Student: What surface of the target does this nanobody cover? The target is a putative regulator of Ras-like GTPase activity, of the Roadblock/LC7/MglB family, from Geobacteraceae.

Target: MSFKATLKELVESTTGAIGASIMGYDGIPIDDYLSDSADFDVQLLVVEYANLMKEVRQTIEVLKTGAMEELSVTTVKVKVLVRTVNDEFFLLLLLAPDGNSGKGRYLLRQEAPRISELLT

Starting nanobody: QVQLQESGGGLVQAGGSLRLSCAASGTILSLEVTGWYRQAPGKERELVASIISDRYIKYADSVKGRFTISRDNAKNTVYLQMNSLKPEDTAVYYCAVKAFSPGRSGGVITYWGQGTQVTVSS

Predicted complex (target, then binder):
Amino acid sequence: MSFKATLKELVESTTGAIGASIMGYDGIPIDDYLSDSADFDVQLLVVEYANLMKEVRQTIEVLKTGAMEELSVTTVKVKVLVRTVNDEFFLLLLLAPDGNSGKGRYLLRQEAPRISELLT
Amino acid sequence: QVQLQESGGGLVQAGGSLRLSCAASGTILSLEVTGWYRQAPGKERELVASIISDRYIKYADSVKGRFTISRDNAKNTVYLQMNSLKPEDTAVYYCAVKAFSPGRSGGVITYWGQGTQVTVSS
């Protein structure tokens, strides 16, 4: 099973999902999948969230509260769900404002360990 | 079922070059997580280079700047270009592909090639 096929299944199994990405904290994706429904600059969003994730991880490291697991950001146009895969990569899922964020979080939790094992 | 076959090894003088090839065959295969490993006599197998989805490439510190991993998806083949070879590069070189197991329960299988000998004389 390819990374793109995995991302496609994640998006298609989550109501209201727009796209998904496996990417590094350096802002370079391993792969991504985008449906045709996005009306904003998804590429810019994904790059900016990689930067954000780097900053969040740095803050958590200073606070010594353990490893980062997930982040969720809701805006008027999009819900962004992020789940850590390992020290180098994370999963990112984009939802429309009315998307099923509960299922999105559940599927990310199921997929992250599988992808982590594949990348180790 | 995945089958991997390495080729391109041999004897070369220090400073020389070799290009290893790893051809994949069998059922539909994802080469998205592919690596080259090596094992010298009496030592543990170590990662030399890996390529993830054509976008993330890692090298062992000992080979950075001398070795280049690449992939040709049309040929289902991964390459390792080895330049400026040193006697300490002498080893059996293996390619490996990681994939989810068939029948799916979350397990990962590593498929190994048979290996190709690289010998670098001083």

Tutor: It covers a largely hydrophobic patch formed by the target's helical Phe3, Leu118 and Leu119, strand residues Ile30 and Phe89, and loop residue Ile28, with charged residues such as Glu88 and Glu117 nearby. All structures and binding effects here come from computation, not measurement. Numbering is sequential along each chain rather than by an antibody scheme. Mutations are always in the binder, and the starting nanobody is the current lead.

Student: Binder Arg55, in CDR2, forms a salt bridge with target Asp32, hydrogen-bonds to the Pro29 backbone and lies against Ile30. What is the verdict on p.Arg55Pro?

Tutor: Neutral, as predicted. Proline gives up those contacts and rests on target Ile28, which suggests the salt bridge contributes little overall.

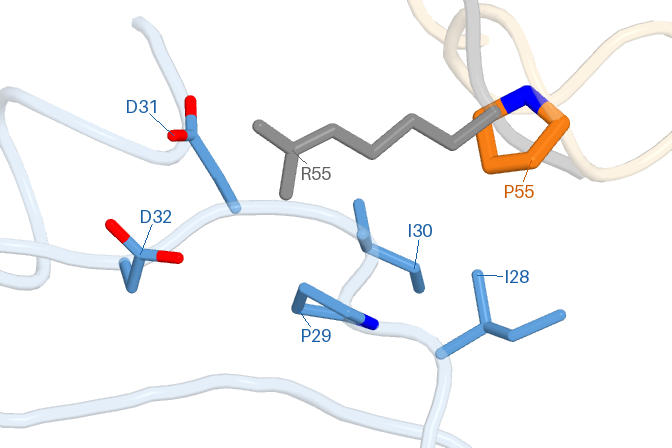
p.Arg55Pro beside target Ile28, Pro29, Ile30 and Asp32, with the old side chain gray, the new one orange and the target blue. Throughout, dashed lines are the polar contacts of just the one model drawn; the description keeps to bonds found in a majority of the models.

Student: Binder Glu32, in CDR1, touches target Ser2 and Phe3 and hydrogen-bonds to the Phe3 backbone, but sits near the like charge of target Asp31. Is p.Glu32Phe/p.Arg55Glu, which also replaces that arginine, predicted to improve on the current lead?

Tutor: No, it is roughly equal. The new phenylalanine meets target Met1 and Ser2, and the glutamate meets Ile28. Binder Phe100 gains a backbone hydrogen bond with target Met1 and contact with Thr6, while binder Ser53 loses its Phe3 contact and its hydrogen bond to Ile30. Gains and losses may cancel.

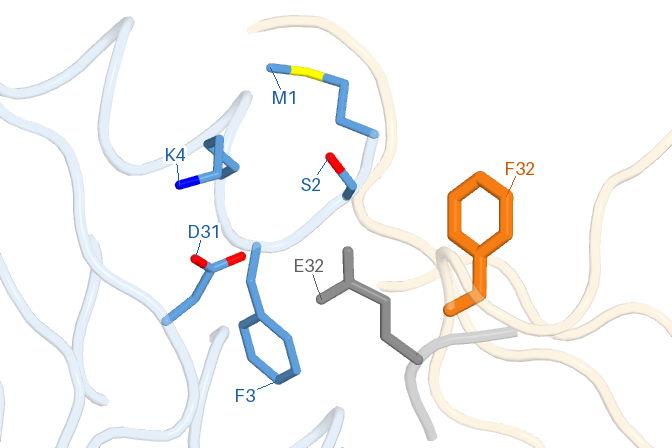
p.Glu32Phe with target Met1, Ser2, Phe3 and Asp31.

Student: Binder Tyr56, in CDR2, lies on target Ile28, Ile30 and Phe89 and hydrogen-bonds to Asp26 and the Ile28 backbone. Binder Lys98, in CDR3, leans on target Leu118 and hydrogen-bonds to the Thr120 backbone. How would you classify p.Tyr56Leu/p.Lys98Gln?

Tutor: Strongly detrimental to predicted affinity, with no reliable binding arrangement. Losing the broad ring or the long, charged lysine could each be responsible.

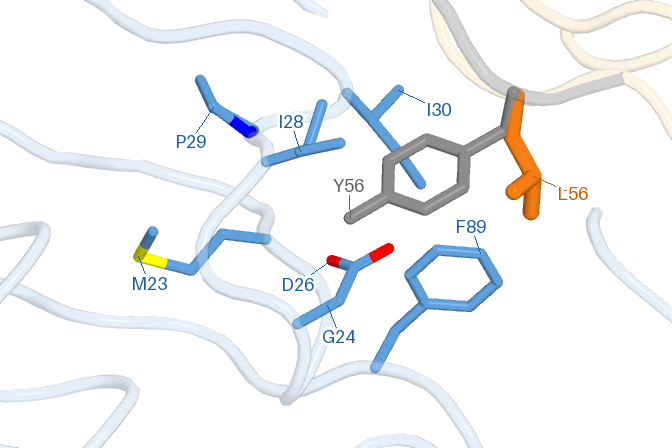
p.Tyr56Leu laid onto the earlier design's pose, with target Asp26, Ile28, Ile30 and Phe89.

Student: In CDR3, binder Phe100 rests on target Arg114 and Leu118. Binder Val108 touches target Glu117 and Leu118, with a backbone hydrogen bond to Glu117. In which direction does p.Phe100Val/p.Val108Asn push predicted binding?

Tutor: Downward, and the complex becomes uncertain. One side chain shrinks and the other turns polar, so together they probably cover Leu118 less well.

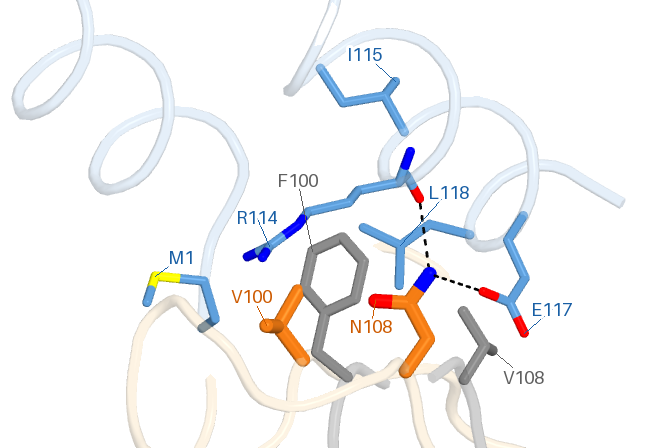
p.Phe100Val/p.Val108Asn with target Arg114, Glu117 and Leu118.

Student: Binder Arg104, in CDR3, has no lasting target contact, whereas Lys98 reaches target Leu118 and Thr120. Which way does binding move with p.Lys98Arg/p.Arg104Lys?

Tutor: Sharply downward in the prediction, with no dependable placement. Both charges are preserved, so shape may matter. I suspect position 98, where arginine's wider tip may fit poorly, but this pair alone cannot establish that.

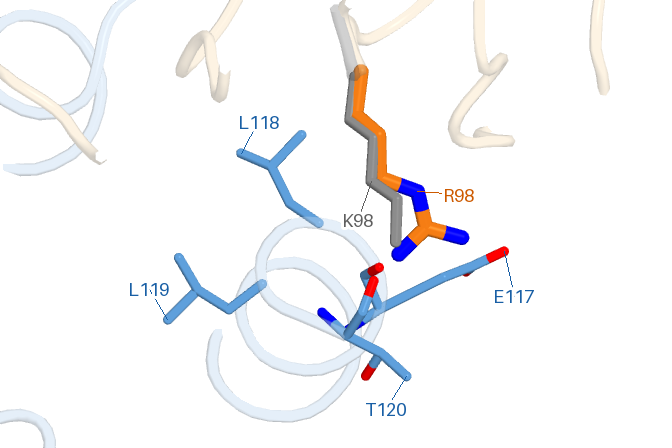
p.Lys98Arg laid onto the earlier design's pose, with target Leu118, Leu119 and Thr120.

Student: Binder Lys58, in CDR2, pairs with target Glu88, as Arg55 does with target Asp32. Will the target be bound less tightly after p.Arg55Ala/p.Lys58Arg?

Tutor: No, about equally tightly, by prediction. The alanine only grazes target Ile28, Pro29 and Ile30. The new arginine keeps the Glu88 salt bridge and adds a hydrogen bond to the Leu119 backbone, while binder Ile52 gains contact with target Phe89. Position 55 again seems permissive.

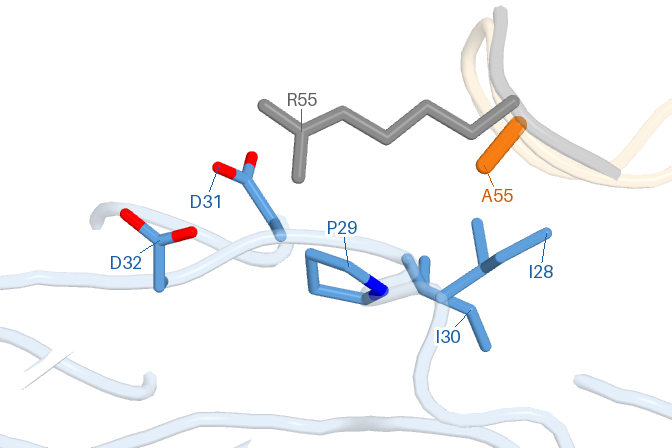
p.Arg55Ala with target Ile28, Pro29, Ile30 and Asp32.

Student: What is the verdict on p.Glu32Gly, which removes the binder side chain beside target Ser2 and Phe3?

Tutor: Predicted to be neutral. Glycine hardly reaches Phe3. Binder Val33 shifts from target Phe3 to Leu119, and binder Arg55 picks up Ile28, but binder Ser53 and Lys98 lose contact with Phe3 and Leu118, respectively. Relief from repulsion by target Asp31 may offset the losses.

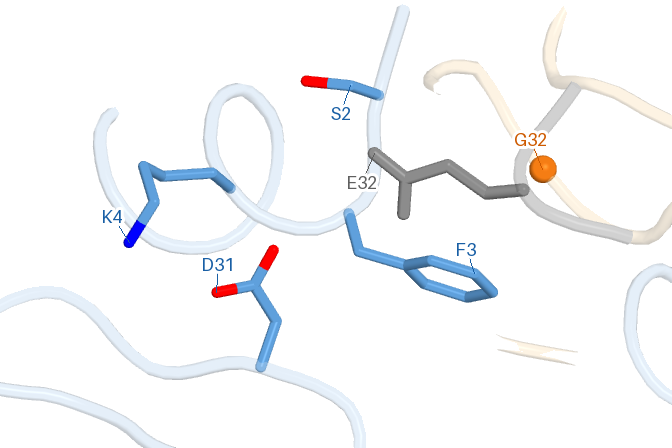
p.Glu32Gly with target Ser2, Phe3 and Asp31.

Student: Binder Ile52, in CDR2, sits among target Phe3, Ile30 and Leu119, and Phe100 covers target Arg114 and Leu118. Is p.Ile52Gln/p.Phe100Val a predicted improvement?

Tutor: No, a large step backward, without a credible docked structure. Glutamine brings a polar amide to a greasy cluster, and valine offers less surface than phenylalanine. Either could contribute.

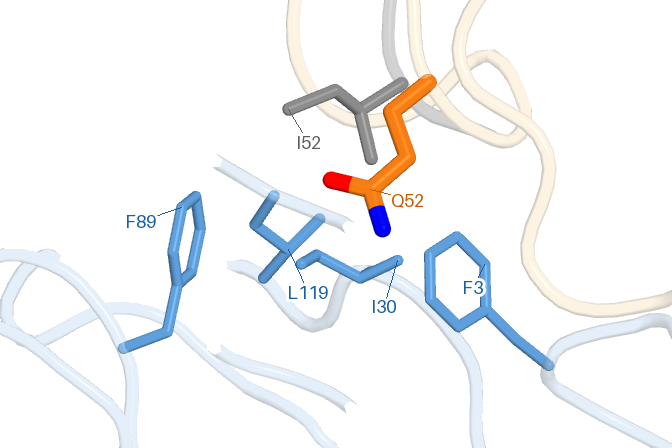
p.Ile52Gln laid onto the earlier design's pose, with target Phe3, Ile30, Phe89 and Leu119.

Student: Binder Lys98 and Val108 both touch target Leu118, and they hydrogen-bond to Thr120 and Glu117, respectively. Is p.Lys98Thr/p.Val108Asn enhancing, neutral or detrimental?

Tutor: Detrimental to modelled affinity, and the binder's position is unresolved. Threonine may be too short to reach Thr120, and asparagine may suit Leu118 poorly, but their effects cannot be separated.

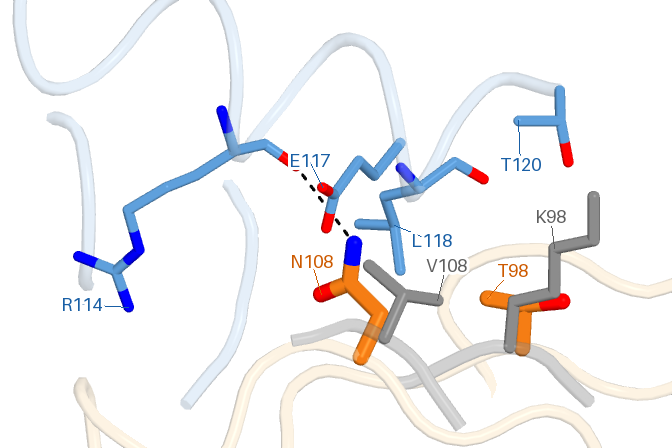
p.Lys98Thr/p.Val108Asn with target Glu117, Leu118 and Thr120.

Student: Binder Ser30, in CDR1, just brushes target Met1 and Ser2. In which direction does p.Ser30Gln push binding?

Tutor: Nowhere; predicted binding stays about level. Glutamine reaches Met1 and hydrogen-bonds to its backbone, but such a bond at a chain end may merely replace one to water.

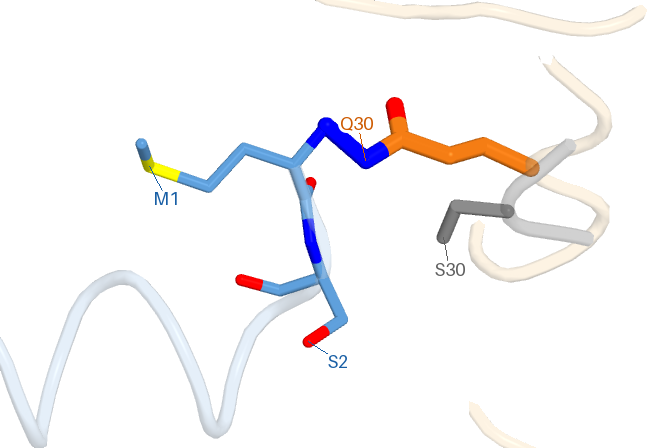
p.Ser30Gln with target Met1 and Ser2.

Student: Back to binder Glu32 and its hydrogen bond to target Phe3. Which way does binding move with p.Glu32Leu?

Tutor: Downward in the model, which yields no trustworthy complex. Glycine is tolerated here, as is phenylalanine alongside p.Arg55Glu, so neither bulk nor the lost hydrogen bond is a sufficient reason. The contacts leave this unexplained.

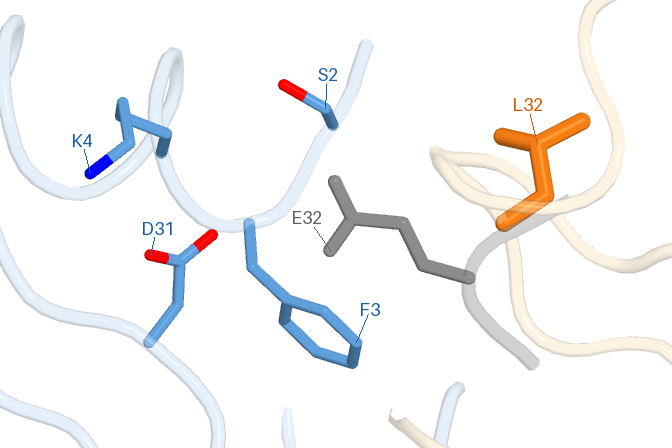
p.Glu32Leu with target Ser2, Phe3 and Asp31.

Student: Binder Ser53, in CDR2, touches target Phe3 and Ile30 and hydrogen-bonds to the Ile30 backbone, while Glu32 also contacts Phe3. Does p.Glu32Phe/p.Ser53Phe loosen binding?

Tutor: Yes, predicted binding is much weaker, with no settled arrangement. Since p.Glu32Phe is tolerated in another pairing, I suspect crowding at position 53, though the two rings could also obstruct each other.

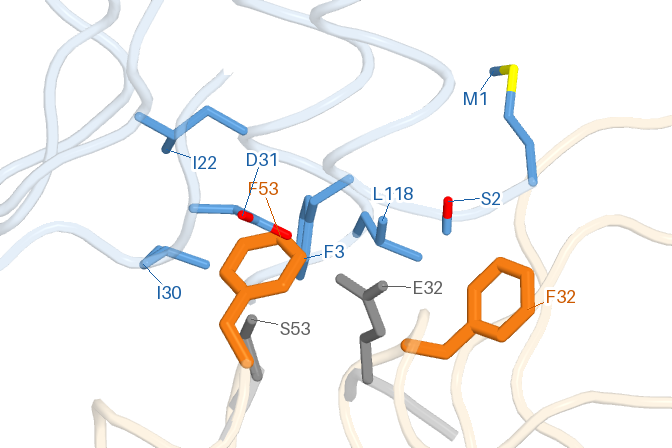
p.Glu32Phe/p.Ser53Phe laid onto the earlier design's pose, with target Phe3, Ile30 and Asp31.

Student: What is the verdict on p.Arg104Lys alone, at that binder position with no stable target partner?

Tutor: Neutral in the prediction, and lysine finds no regular partner either. This points to p.Lys98Arg as the likely cause of the earlier pair's large loss.

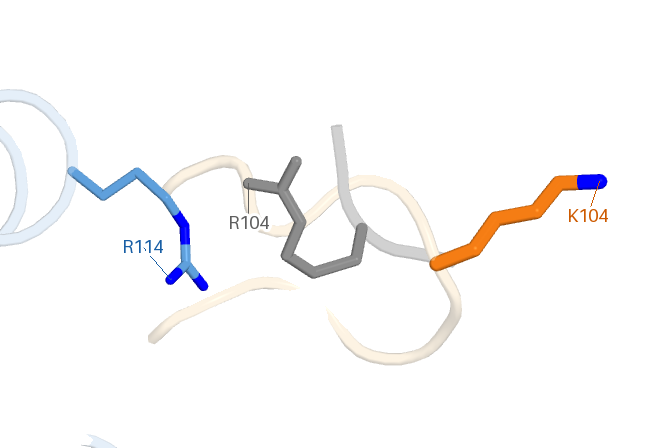
p.Arg104Lys with target Arg114.

Student: Is p.Ile52Asp, at the binder's contact with target Phe3, Ile30 and Leu119, expected to beat the current lead?

Tutor: No, it falls far behind, and no convincing complex emerges. Burying a charge among nonpolar side chains is probably costly. With the glutamine mutant, this suggests position 52 needs to be hydrophobic.

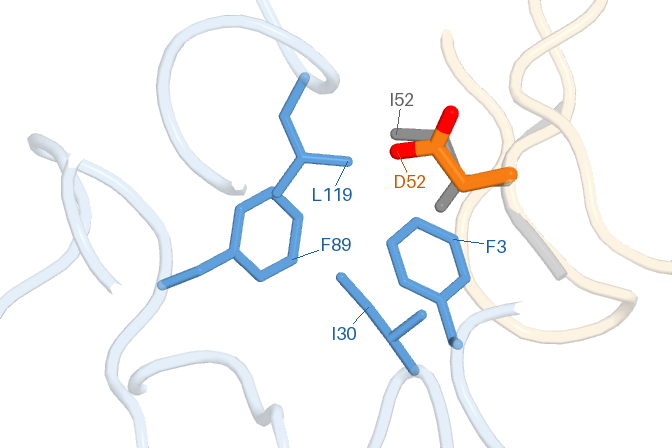
p.Ile52Asp laid onto the earlier design's pose, with target Phe3, Ile30, Phe89 and Leu119.

Student: Binder Leu31, in CDR1, makes no consistent target contact, while Glu32 touches target Ser2 and Phe3. How would you classify p.Leu31Asp/p.Glu32Gly?

Tutor: Strongly enhancing for predicted affinity, and this mutant becomes the current lead. The binder's new Asp31 lies against target Met1 and Ser2, and Gly32 skims Phe3 and Leu118. Binder Val33, Ile52 and Arg55 gain target Leu119, Phe89 and Ile28, respectively. Binder Val33 and Ser53 lose Phe3, and Ser53 loses its hydrogen bond to Ile30.

Glycine alone is neutral, so the aspartate appears decisive, at least with glycine beside it. Perhaps the flexible glycine lets it approach the target's positively charged amino terminus, but the contacts do not fully explain so large a gain.

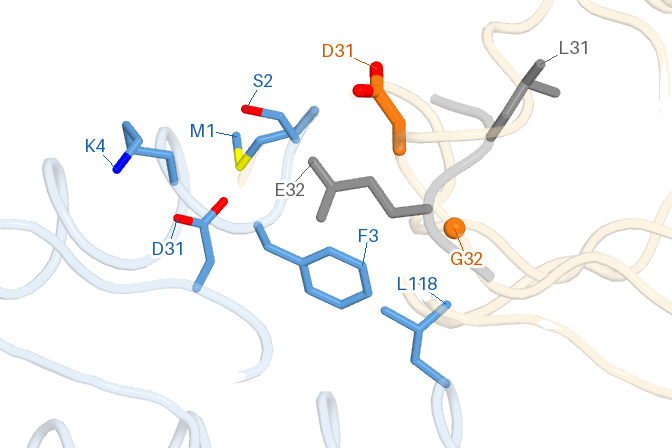
p.Leu31Asp/p.Glu32Gly with target Met1, Ser2, Phe3 and Leu118.

Student: In this lead, binder Tyr56 still covers target Ile28, Ile30 and Phe89, and hydrogen-bonds to Asp26 and the backbones of Gly24 and Ile28. In which direction does p.Tyr56Asn push binding?

Tutor: Far downward, by prediction, with no secure placement on the target. Asparagine can form hydrogen bonds, but is probably too short and polar to replace the ring.

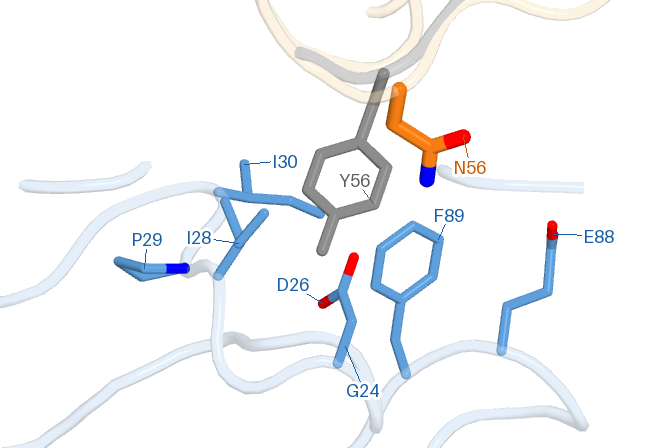
p.Tyr56Asn laid onto the earlier design's pose, with target Asp26, Ile28, Ile30 and Phe89.

Student: And which way does binding move with p.Tyr56Phe, given the same tyrosine contacts?

Tutor: Upward in the prediction, making this the current lead. Phenylalanine keeps target Ile28, Ile30 and Phe89 while shedding the hydrogen bonds. The ring seems to be what matters, and the hydroxyl's bonds may not repay the cost of removing it from water.

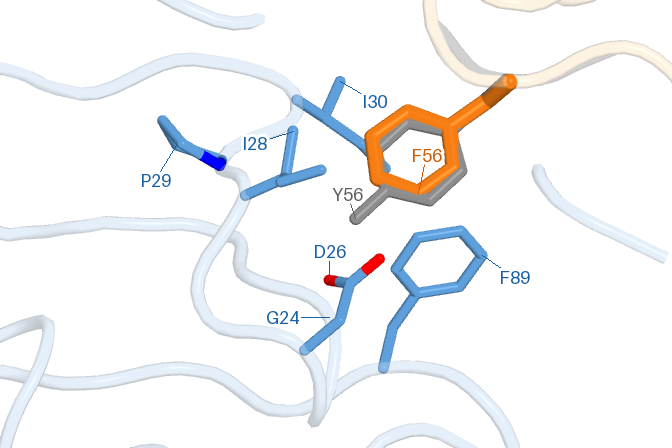
p.Tyr56Phe with target Gly24, Asp26, Ile28, Ile30 and Phe89.

Student: Which design is best overall?

Tutor: The one carrying p.Leu31Asp/p.Glu32Gly/p.Tyr56Phe. It is predicted to bind far better than the start, though its modelled interface is only moderately certain.

Final nanobody: QVQLQESGGGLVQAGGSLRLSCAASGTILSDGVTGWYRQAPGKERELVASIISDRFIKYADSVKGRFTISRDNAKNTVYLQMNSLKPEDTAVYYCAVKAFSPGRSGGVITYWGQGTQVTVSS

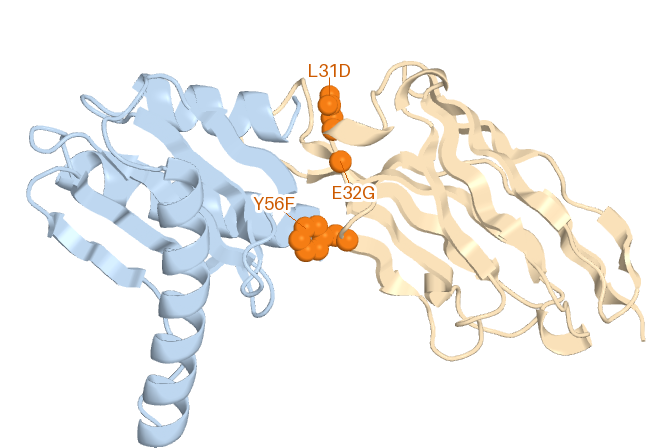
The final complex, with the target pale blue, the binder pale orange and the side chains that differ from the start as orange spheres.

Student: What does this target want from a binder?

Tutor: The predictions favor hydrophobic coverage from CDR2: isoleucine at binder position 52 against target Phe3, Ile30, Phe89 and Leu119, and an aromatic ring at 56, preferably phenylalanine, over Ile28, Ile30 and Phe89. In CDR1, they favor aspartate at 31 with glycine at 32, beside the target's amino terminus.

They also favor keeping binder Lys98, Phe100 and Val108 around target Leu118, although that evidence comes from paired mutations. Lysine or arginine at binder position 58 preserves the salt bridge to target Glu88, whose necessity is untested. Binder positions 30, 55 and 104 tolerate the changes tried.

The predictions argue against polar or charged residues at 52, a small polar residue at 56, leucine at 32, and probably bulk at 53 or arginine at 98. Here they reward covering the nonpolar patch more than adding hydrogen bonds.